# Reading the interface of a minibinder for PaaJ

The starting design is an 87-residue minibinder that lays two helices against its target, the phenylacetate-CoA oxygenase subunit PaaJ from the FCB group of bacteria.

Target sequence, possibly one domain of the protein: MDEKKIYEILESVKDPEIPVLSIADLGILRNVEISEEGKLIVTITPTYSGCPAMDTIEKDILKALNSEGYDAEIKTSISPAWTTDWLTKKGRKNLEEYGIAPPAESTTDKSFLTGSHKELRCPQCKSTDTEMISHFGSTACKALYKCKDCLEPFDYFKCI

Starting binder: GLYITEYRVRLTNGRTLLVEIRVRDEDDDEEIYRLFEDYMREFLYNMRYTFSKVDDEEEIEDYLRAITSRILGVSEDNIRVIARLRN

Backbone model:
């Protein structure tokens, strides 16, 4: 198995709702291995948001690998659960440059439900004086916030 | 207090998932648990495809206990989840 080539192919697979992120940058892609029959087994873990585009992601993975001549199947795993720690540094940078506030690091308090994240910064002016307008925005993975300093609305990537 | 909430969701493979989540939280706020219930209902709806790929009820229980712990900031030791798959 040419592991480097497989991961290069999979870099083209993006989150359909947040296309600046590859599934690797998002931490959805967990592992690639070869079965006893010589078939690629690609393991993915959904974000906790229950991203409704997971079936699309699976199809995109298979299309990308099949077009390069690989026979593959998808294994979906929920153990261990996806965590914001799996989002790559590149992924976090791409979110911020795209105008989406990246997820907070800690989830051990009730700030997730209240939207009062100390680490959350407005992607435009970097203010921490923000408020949640909607817990579920235009997509399942995003919440809508408003900066109280510059008054701009922005998306927050709310995956735990 | 002891907070108990229940959910029923039809998965994309036609099966029904029944979930009961019990949380013991001495620092709870009724508004927080109303927000949790609203969020969890939407979350479970969004997970309909993913859960259709999982046959192990205990795996779903463990997953939801971990997710609940992260959402509420409550130790997993104070959370019990029962998940059942029905045809």
């Amino acid at each position: 198995m040419d592991e480097k080539k497989i991961y290069e192919i999979l870099e083209s697979v993006k989150d359909p709702e947040i296309p600046v992120l590859s599934i690797a940058d998002l931490g959805i892609l967990r592992n690639v291995e070869i079965s006893e029959e010589g078939k690629l087994i690609v393991t993915i873990t959904p974000t906790y948001s229950g991203c409704p585009a997971m079936d699309t992601i699976e199809k995109d993975i298979l299309k990308a690998l099949n077009s390069e001549g690989y026979d593959a199947e998808i294994k979906t795993s929920i153990s261990p659960a996806w965590t914001t720690d799996w989002l790559t540094k590149k992924g976090r940078k791409n979110l911020e440059e795209y105008g989406i506030a990246p997820p907070a690091e800690s989830t051990t308090d009730k700030s997730f439900l209240t939207g009062s994240h100390k680490e959350l910064r407005c992607p435009q002016c970097k203010s921490t004086d923000t408020e949640m307008i909607s817990h579920f925005g235009s997509t399942a993975c995003k919440a809508l916030y408003k900066c109280k300093d510059c008054l701009e609305p922005f998306d927050y990537f709310k995956c735990i | 207090g002891l907070y108990i909430t229940e959910y029923r969701v039809r998965l994309t493979n036609g099966r029904t998932l029944l979930v009961e989540i019990r949380v013991r939280d001495e620092d709870d706020d009724e508004e927080i648990y109303r927000l949790f219930e609203d969020y969890m209902r939407e979350f479970l709806y969004n997970m309909r495809y993913t859960f259709s790929k999982v046959d192990d009820e205990e795996e779903i229980e463990d997953y939801l206990r971990a997710i609940t712990s992260r959402i509420l900031g409550v130790s997993e030791d104070n959370i019990r989840v029962i998940a059942r798959l029905r045809n």

The binder's first helix runs from the target's K110 and L113, across a loop spanning P46 to P52, to a target helix bearing M54, D55 and E58. Its second helix rests against the target's I78, A81, F112 and L113.

All structures and outcomes here are computed, so the verdicts reflect predictions rather than measured affinities. Each candidate adds one mutation to the reference, the best design so far.

## E to R at position 42

The binder's E42, in the first helix, leans on the target's F136. What does reversing its charge do?

The prediction hardly moves. R42 also lies against F136, suggesting that either long side chain serves about equally well. The starting design remains the reference.

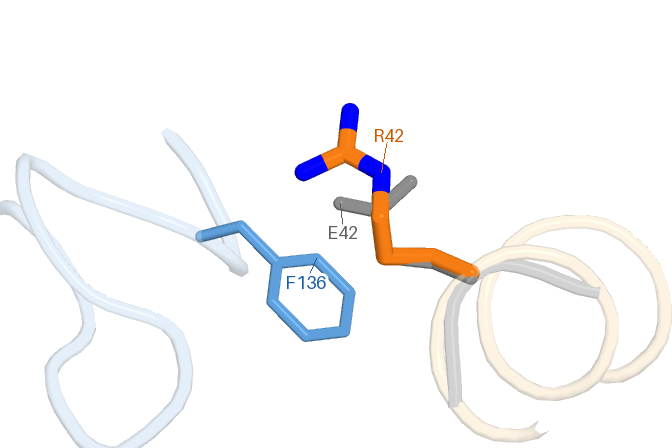
E to R at position 42 beside the target's F136, with the old side chain gray, the new one orange and target residues blue. Each close-up shows one of several predicted models, with close polar atoms joined by dashes; only those that persist from model to model count as bonds in the text.

## M to Y at position 47

M47, in the binder's first helix, sits against the target's G50. How does an aromatic ring fare there?

The candidate comes out behind in the prediction. Y47 hydrogen-bonds to the backbone of the target's P46 and T47 but gives up the G50 contact. Flexible methionine probably fits this loop better, and it stays.

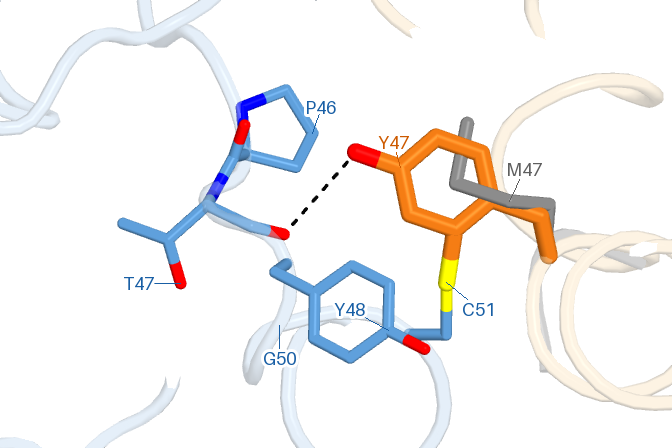
M to Y at position 47, with the target's P46, T47, Y48 and G50.

## N to R at position 46

The binder's N46, also in the first helix, touches the target's G50 and hydrogen-bonds to the backbone of its S49. What happens with a longer, charged side chain?

The result is a poorer predicted binder, so N46 stays. R46 reaches toward the target's F136 and A140, leaving both original contacts behind. Asparagine's short amide seems better sized for the loop backbone.

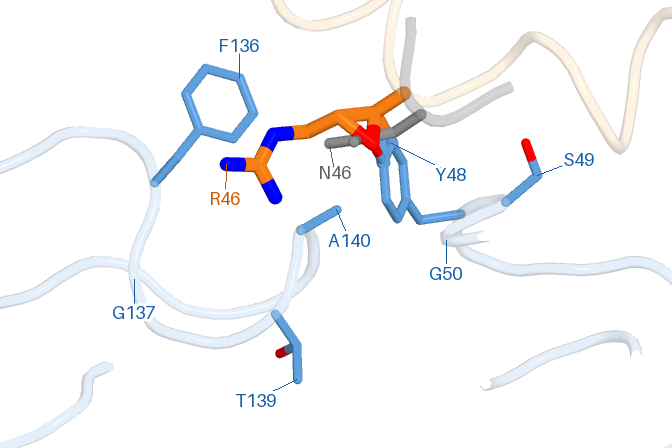
N to R at position 46, with the target's S49, G50, F136 and A140.

## F to S at position 51

F51, in the binder's first helix, only grazes the target's I78. What if it becomes small and polar?

This mutation falls behind in the prediction and is dropped. S51 has no lasting target contact, and its neighbors rearrange: the binder's Y49 switches its hydrogen bond from the target's E58 to D55, and the binder's T50 leaves the target's P46. The phenylalanine may help position this stretch of helix.

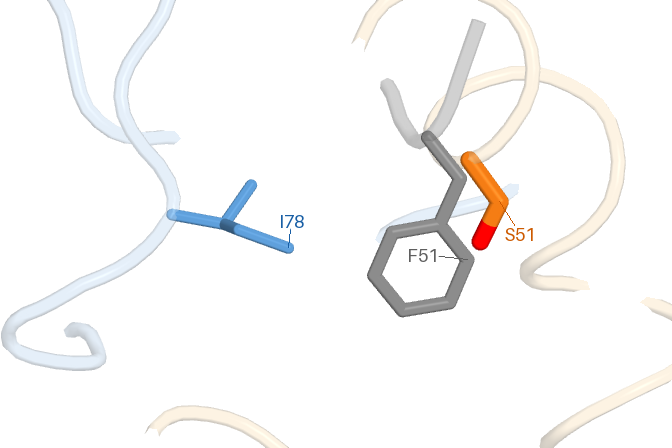
F to S at position 51, near the target's I78.

## G to A at position 73

G73 lies in a binder loop, just brushing the target's T108 and D109. Does adding a methyl group matter?

The prediction is essentially unchanged. A73 rests against the target's D109, but a methyl presumably has little to offer an acidic residue. The reference keeps glycine.

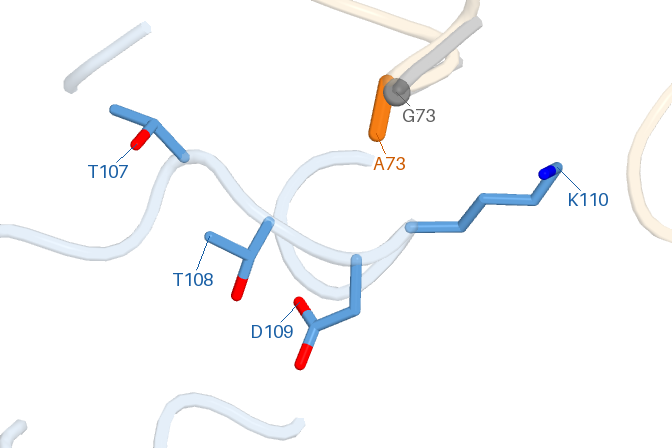
G to A at position 73, beside the target's T108 and D109.

## T to F at position 50

The binder's T50 meets the target's P46 from the first helix. What does a much larger side chain do here?

It makes a poorer predicted binder. F50 touches the target's P46, G50, M54 and T76, yet the binder's V54 loses the target's I78. The ring may wedge the neighboring surfaces apart, and threonine is retained.

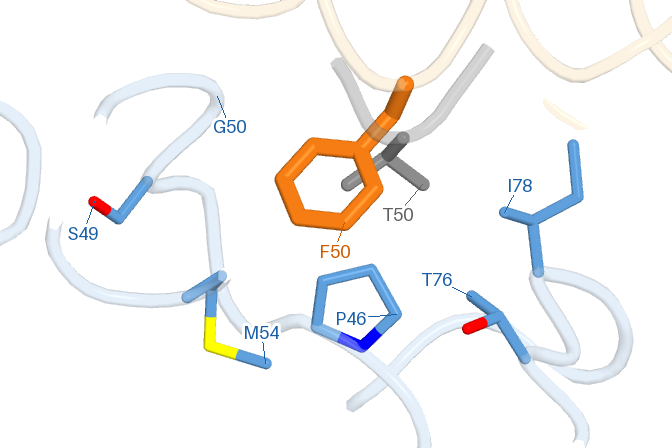
T to F at position 50, among the target's P46, G50, M54 and T76.

## Y to W at position 63

Y63, in the binder's second helix, covers the target's I78 and A81. How does a broader ring compare?

Tryptophan comes out behind in the prediction, so tyrosine stays. W63 keeps both contacts and adds the target's Y48, which the binder's I67 now touches too. These contacts do not explain the setback.

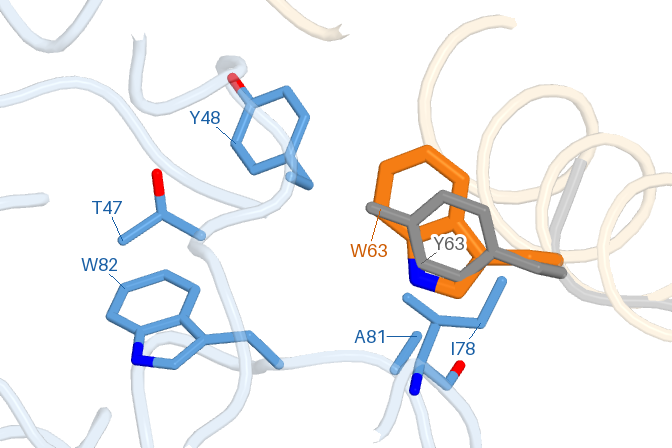
Y to W at position 63, with the target's Y48, I78 and A81.

## E to D at position 42

The binder's E42 still lies against the target's F136. What happens if it keeps its charge but loses a carbon?

The candidate is a better predicted binder and becomes the reference. D42 makes no persistent contact with the target, so no new interaction accounts for the gain. Since long glutamate and long arginine perform alike, a shorter side chain may simply let the helix settle more comfortably.

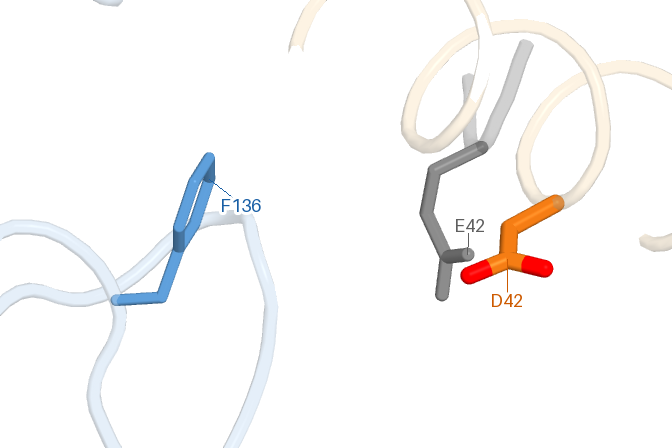
E to D at position 42, near the target's F136.

## Y to Q at position 49

Y49, in the binder's first helix, lies across the target's M54, D55 and E58 and hydrogen-bonds to E58. How does an amide do in its place?

The prediction puts it behind the reference, which keeps Y49. Q49 hydrogen-bonds to the target's D55 but loses the ring's packing and the bond to E58. The binder's K53 picks up a salt bridge with that glutamate, apparently without compensating.

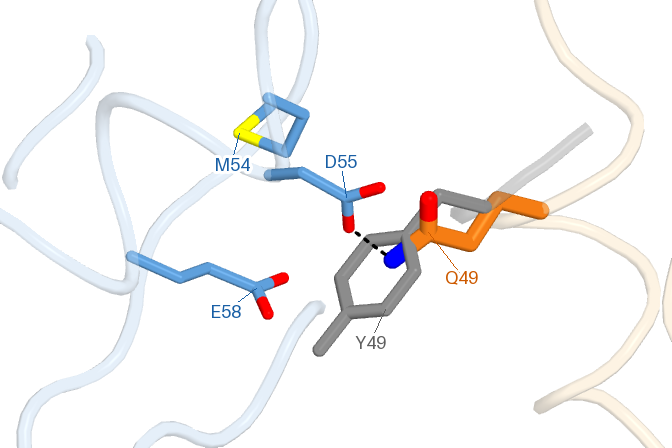
Y to Q at position 49, facing the target's M54, D55 and E58.

## Y to R at position 49

The binder's Y49 faces an acidic patch, touching the target's D55 and bonding to its E58. What about a positive charge?

The two designs are about level in the prediction. R49 forms salt bridges with both acids but no longer touches the target's M54. Charge pairing plausibly makes up for the missing ring, though the reference stays as it is.

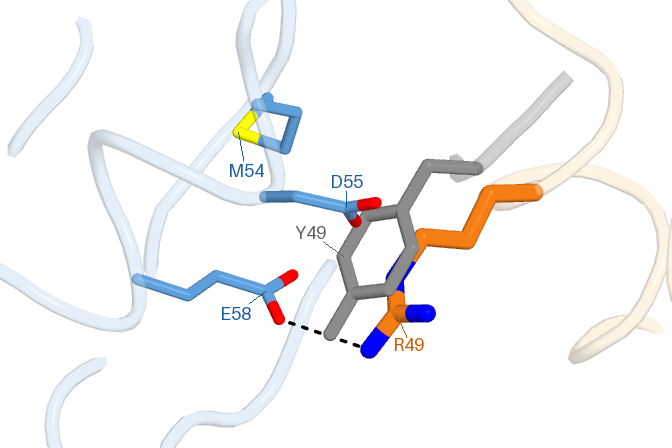
Y to R at position 49, with the target's M54, D55 and E58.

## M to T at position 47

In the current reference, the binder's M47 touches the target's P46 and G50. What does a short, branched side chain do?

The candidate comes out far behind in the prediction and is discarded. The new threonine keeps only the G50 contact, while the binder's Y39 and N46 lose their hydrogen bonds to the backbone of the target's Y48 and S49. With tyrosine also unfavorable, methionine's combination of reach and flexibility seems important for seating the helix.

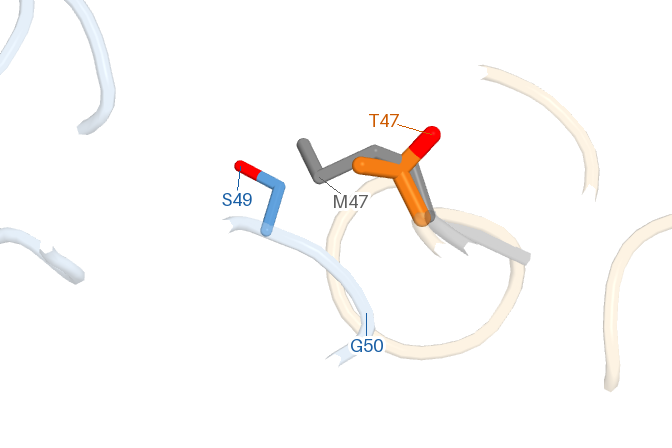
M to T at position 47, with the old binder overlaid on the new pose, near the target's S49 and G50.

## N to R at position 46, alongside D42

With D42 in the binder, its N46 bonds to the target's S49 backbone and touches G50 and P52. How does arginine behave in this setting?

Again it gives a poorer predicted binder, and asparagine stays. This time R46 lies along the target's G50 and C51. The S49 hydrogen bond is missing in both arginine placements, making its loss a likely cause.

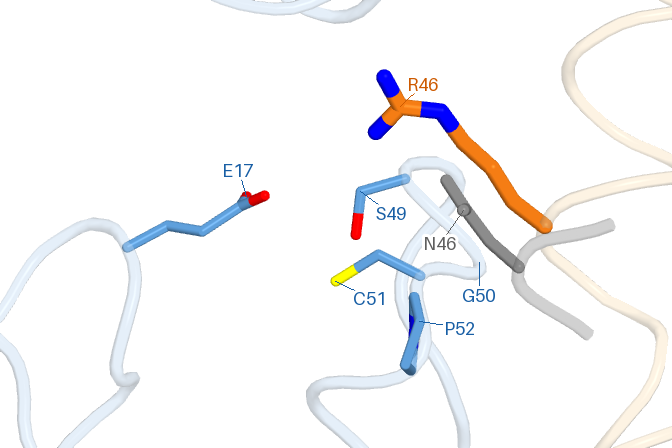
N to R at position 46, with the target's S49, G50, C51 and P52.

## I to V at position 32

I32, early in the binder's first helix, now makes only glancing contact with the target's L113 and T114. What does trimming one carbon do?

Valine comes out ahead in the prediction and joins D42 in the reference. V32 rests against the target's K110, which also gains a hydrogen bond from the backbone of the binder's D27. The binder's L35 and F36 reach the target's T114 and L113, respectively, although its Y39 leaves the target's F112. The smaller residue probably lets this end sit closer.

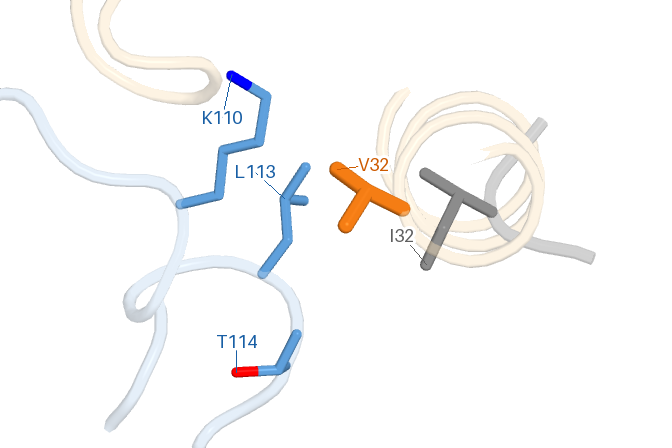
I to V at position 32, beside the target's K110, L113 and T114.

## F to L at position 43

F43, in the binder's first helix, spreads over the target's Y48, S49 and G50. How does a nonaromatic hydrophobic residue compare?

Leucine yields a poorer predicted binder and is not kept. L43 holds on to only the target's Y48, and the contacts that the binder's D27, L35 and F36 gained with V32 disappear. A flat ring likely covers this loop more effectively.

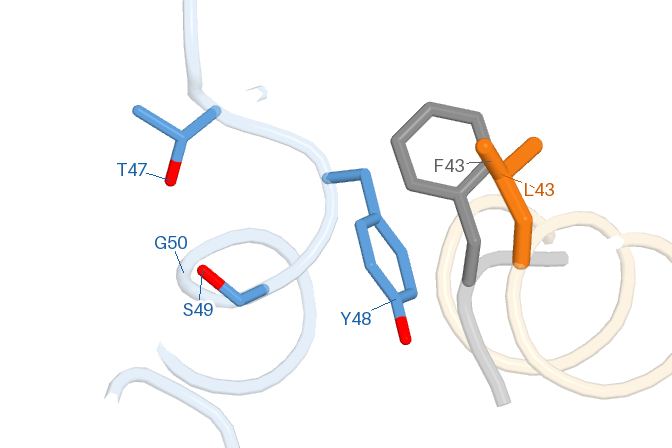
F to L at position 43, over the target's Y48, S49 and G50.

## Y to F at position 49

The binder's Y49 lies on the target's M54 and D55, with its hydroxyl bonded to E58. What happens without the hydroxyl?

The candidate is a much poorer predicted binder, so tyrosine remains. F49 touches the target's C51, M54 and D55 but loses E58, and the recent gains around the target's K110 vanish. Tyrosine and arginine both bond to E58, while glutamine and phenylalanine do not, suggesting that this position needs a long reach and a hydrogen-bond donor.

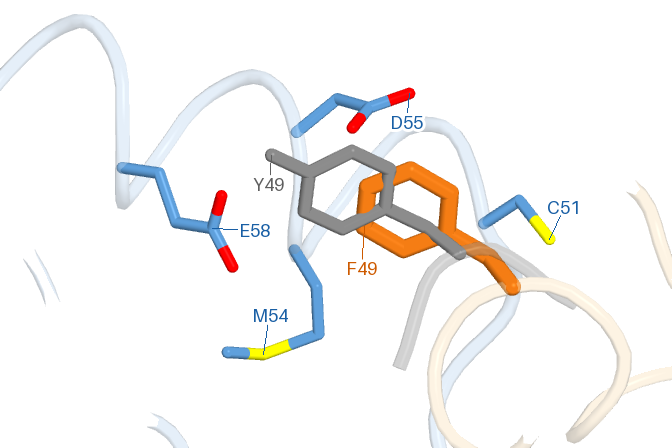
Y to F at position 49, with the target's C51, M54, D55 and E58.

## I to V at position 60

I60, in the binder's second helix, skims the target's I78. Does shortening it change anything?

The prediction shows no real difference. V60 is just as marginal a contact, so the lost carbon probably contributes little. The reference keeps isoleucine.

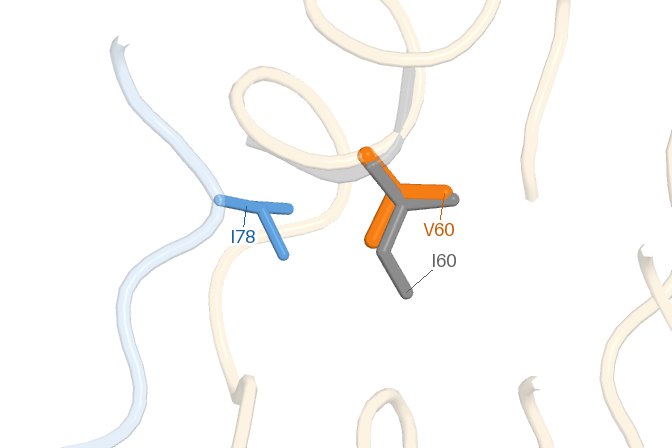
I to V at position 60, near the target's I78.

## E to V at position 59

The binder's E59 leans on the target's I78 from the second helix. How does a hydrophobic residue fare there?

It comes out about even in the prediction, and E59 stays. V59 touches the same isoleucine, which suggests that glutamate's carbon chain already supplies adequate packing.

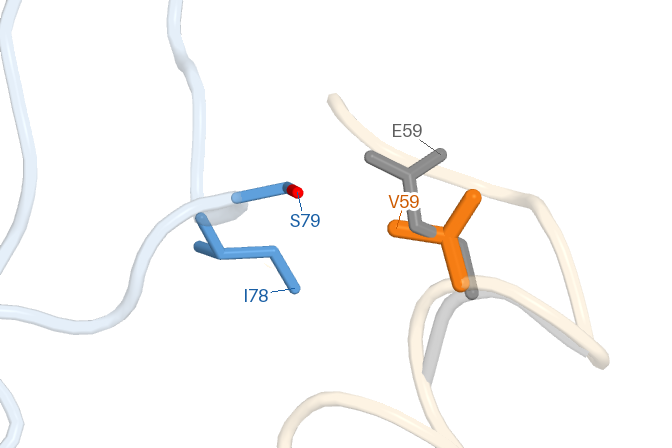
E to V at position 59, beside the target's I78 and S79.

## N to Y at position 46

The binder's N46 nestles by the target's G50 and P52, bonded to the S49 backbone. What does a large aromatic residue do?

Tyrosine lands far behind in the prediction and is dropped. Y46 turns toward the target's F136 and A140, abandoning the loop, and the gains around the target's K110 are lost too. Like arginine, it seems too long to reproduce asparagine's backbone bond.

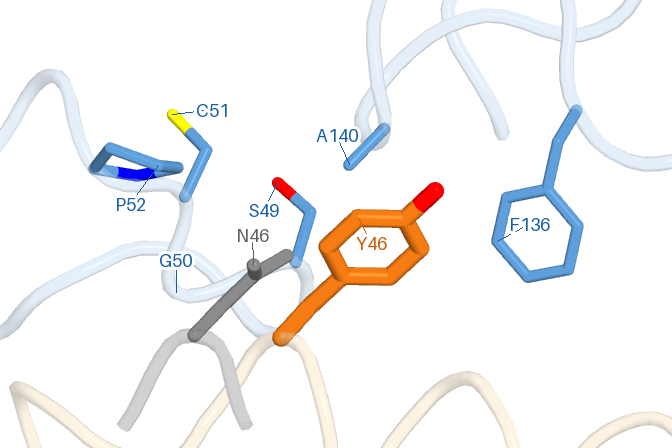
N to Y at position 46, with the target's S49, G50, P52, F136 and A140.

## The resulting design

The best design carries E to D at position 42 and I to V at position 32. It is a far better predicted binder than the start, with a confidently modelled interface.

Final binder: GLYITEYRVRLTNGRTLLVEIRVRDEDDDEEVYRLFEDYMRDFLYNMRYTFSKVDDEEEIEDYLRAITSRILGVSEDNIRVIARLRN

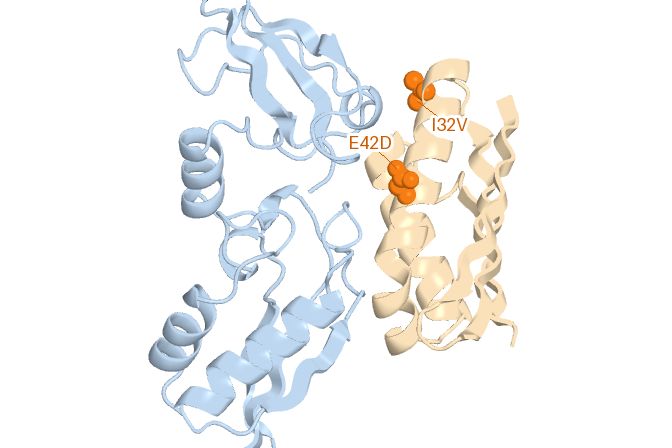
The final complex, with the target pale blue, the binder pale orange and the side chains that differ from the start as orange spheres.

## What PaaJ wants from a binder

The predictions favor a close fit to the target's P46 to P52 loop: an aromatic ring at binder position 43, a short backbone-bonding amide at 46 and a flexible methionine at 47. Against the target's acidic D55 and E58, binder position 49 does best with a long hydrogen-bond donor, tyrosine or arginine.

Around that center, the predictions favor compact binder residues, with V32 by the target's K110, D42 clear of its F136 and T50 against its P46. The binder's F51 appears to provide support, and its Y63 suits the target's I78 and A81. Binder positions 59, 60 and 73 tolerate the substitutions tried.

The changes to avoid, by these predictions, are extra bulk at binder positions 46, 50 and 63, smaller side chains at 43, 47 and 51, and any replacement at 49 that gives up its bond to the target's E58.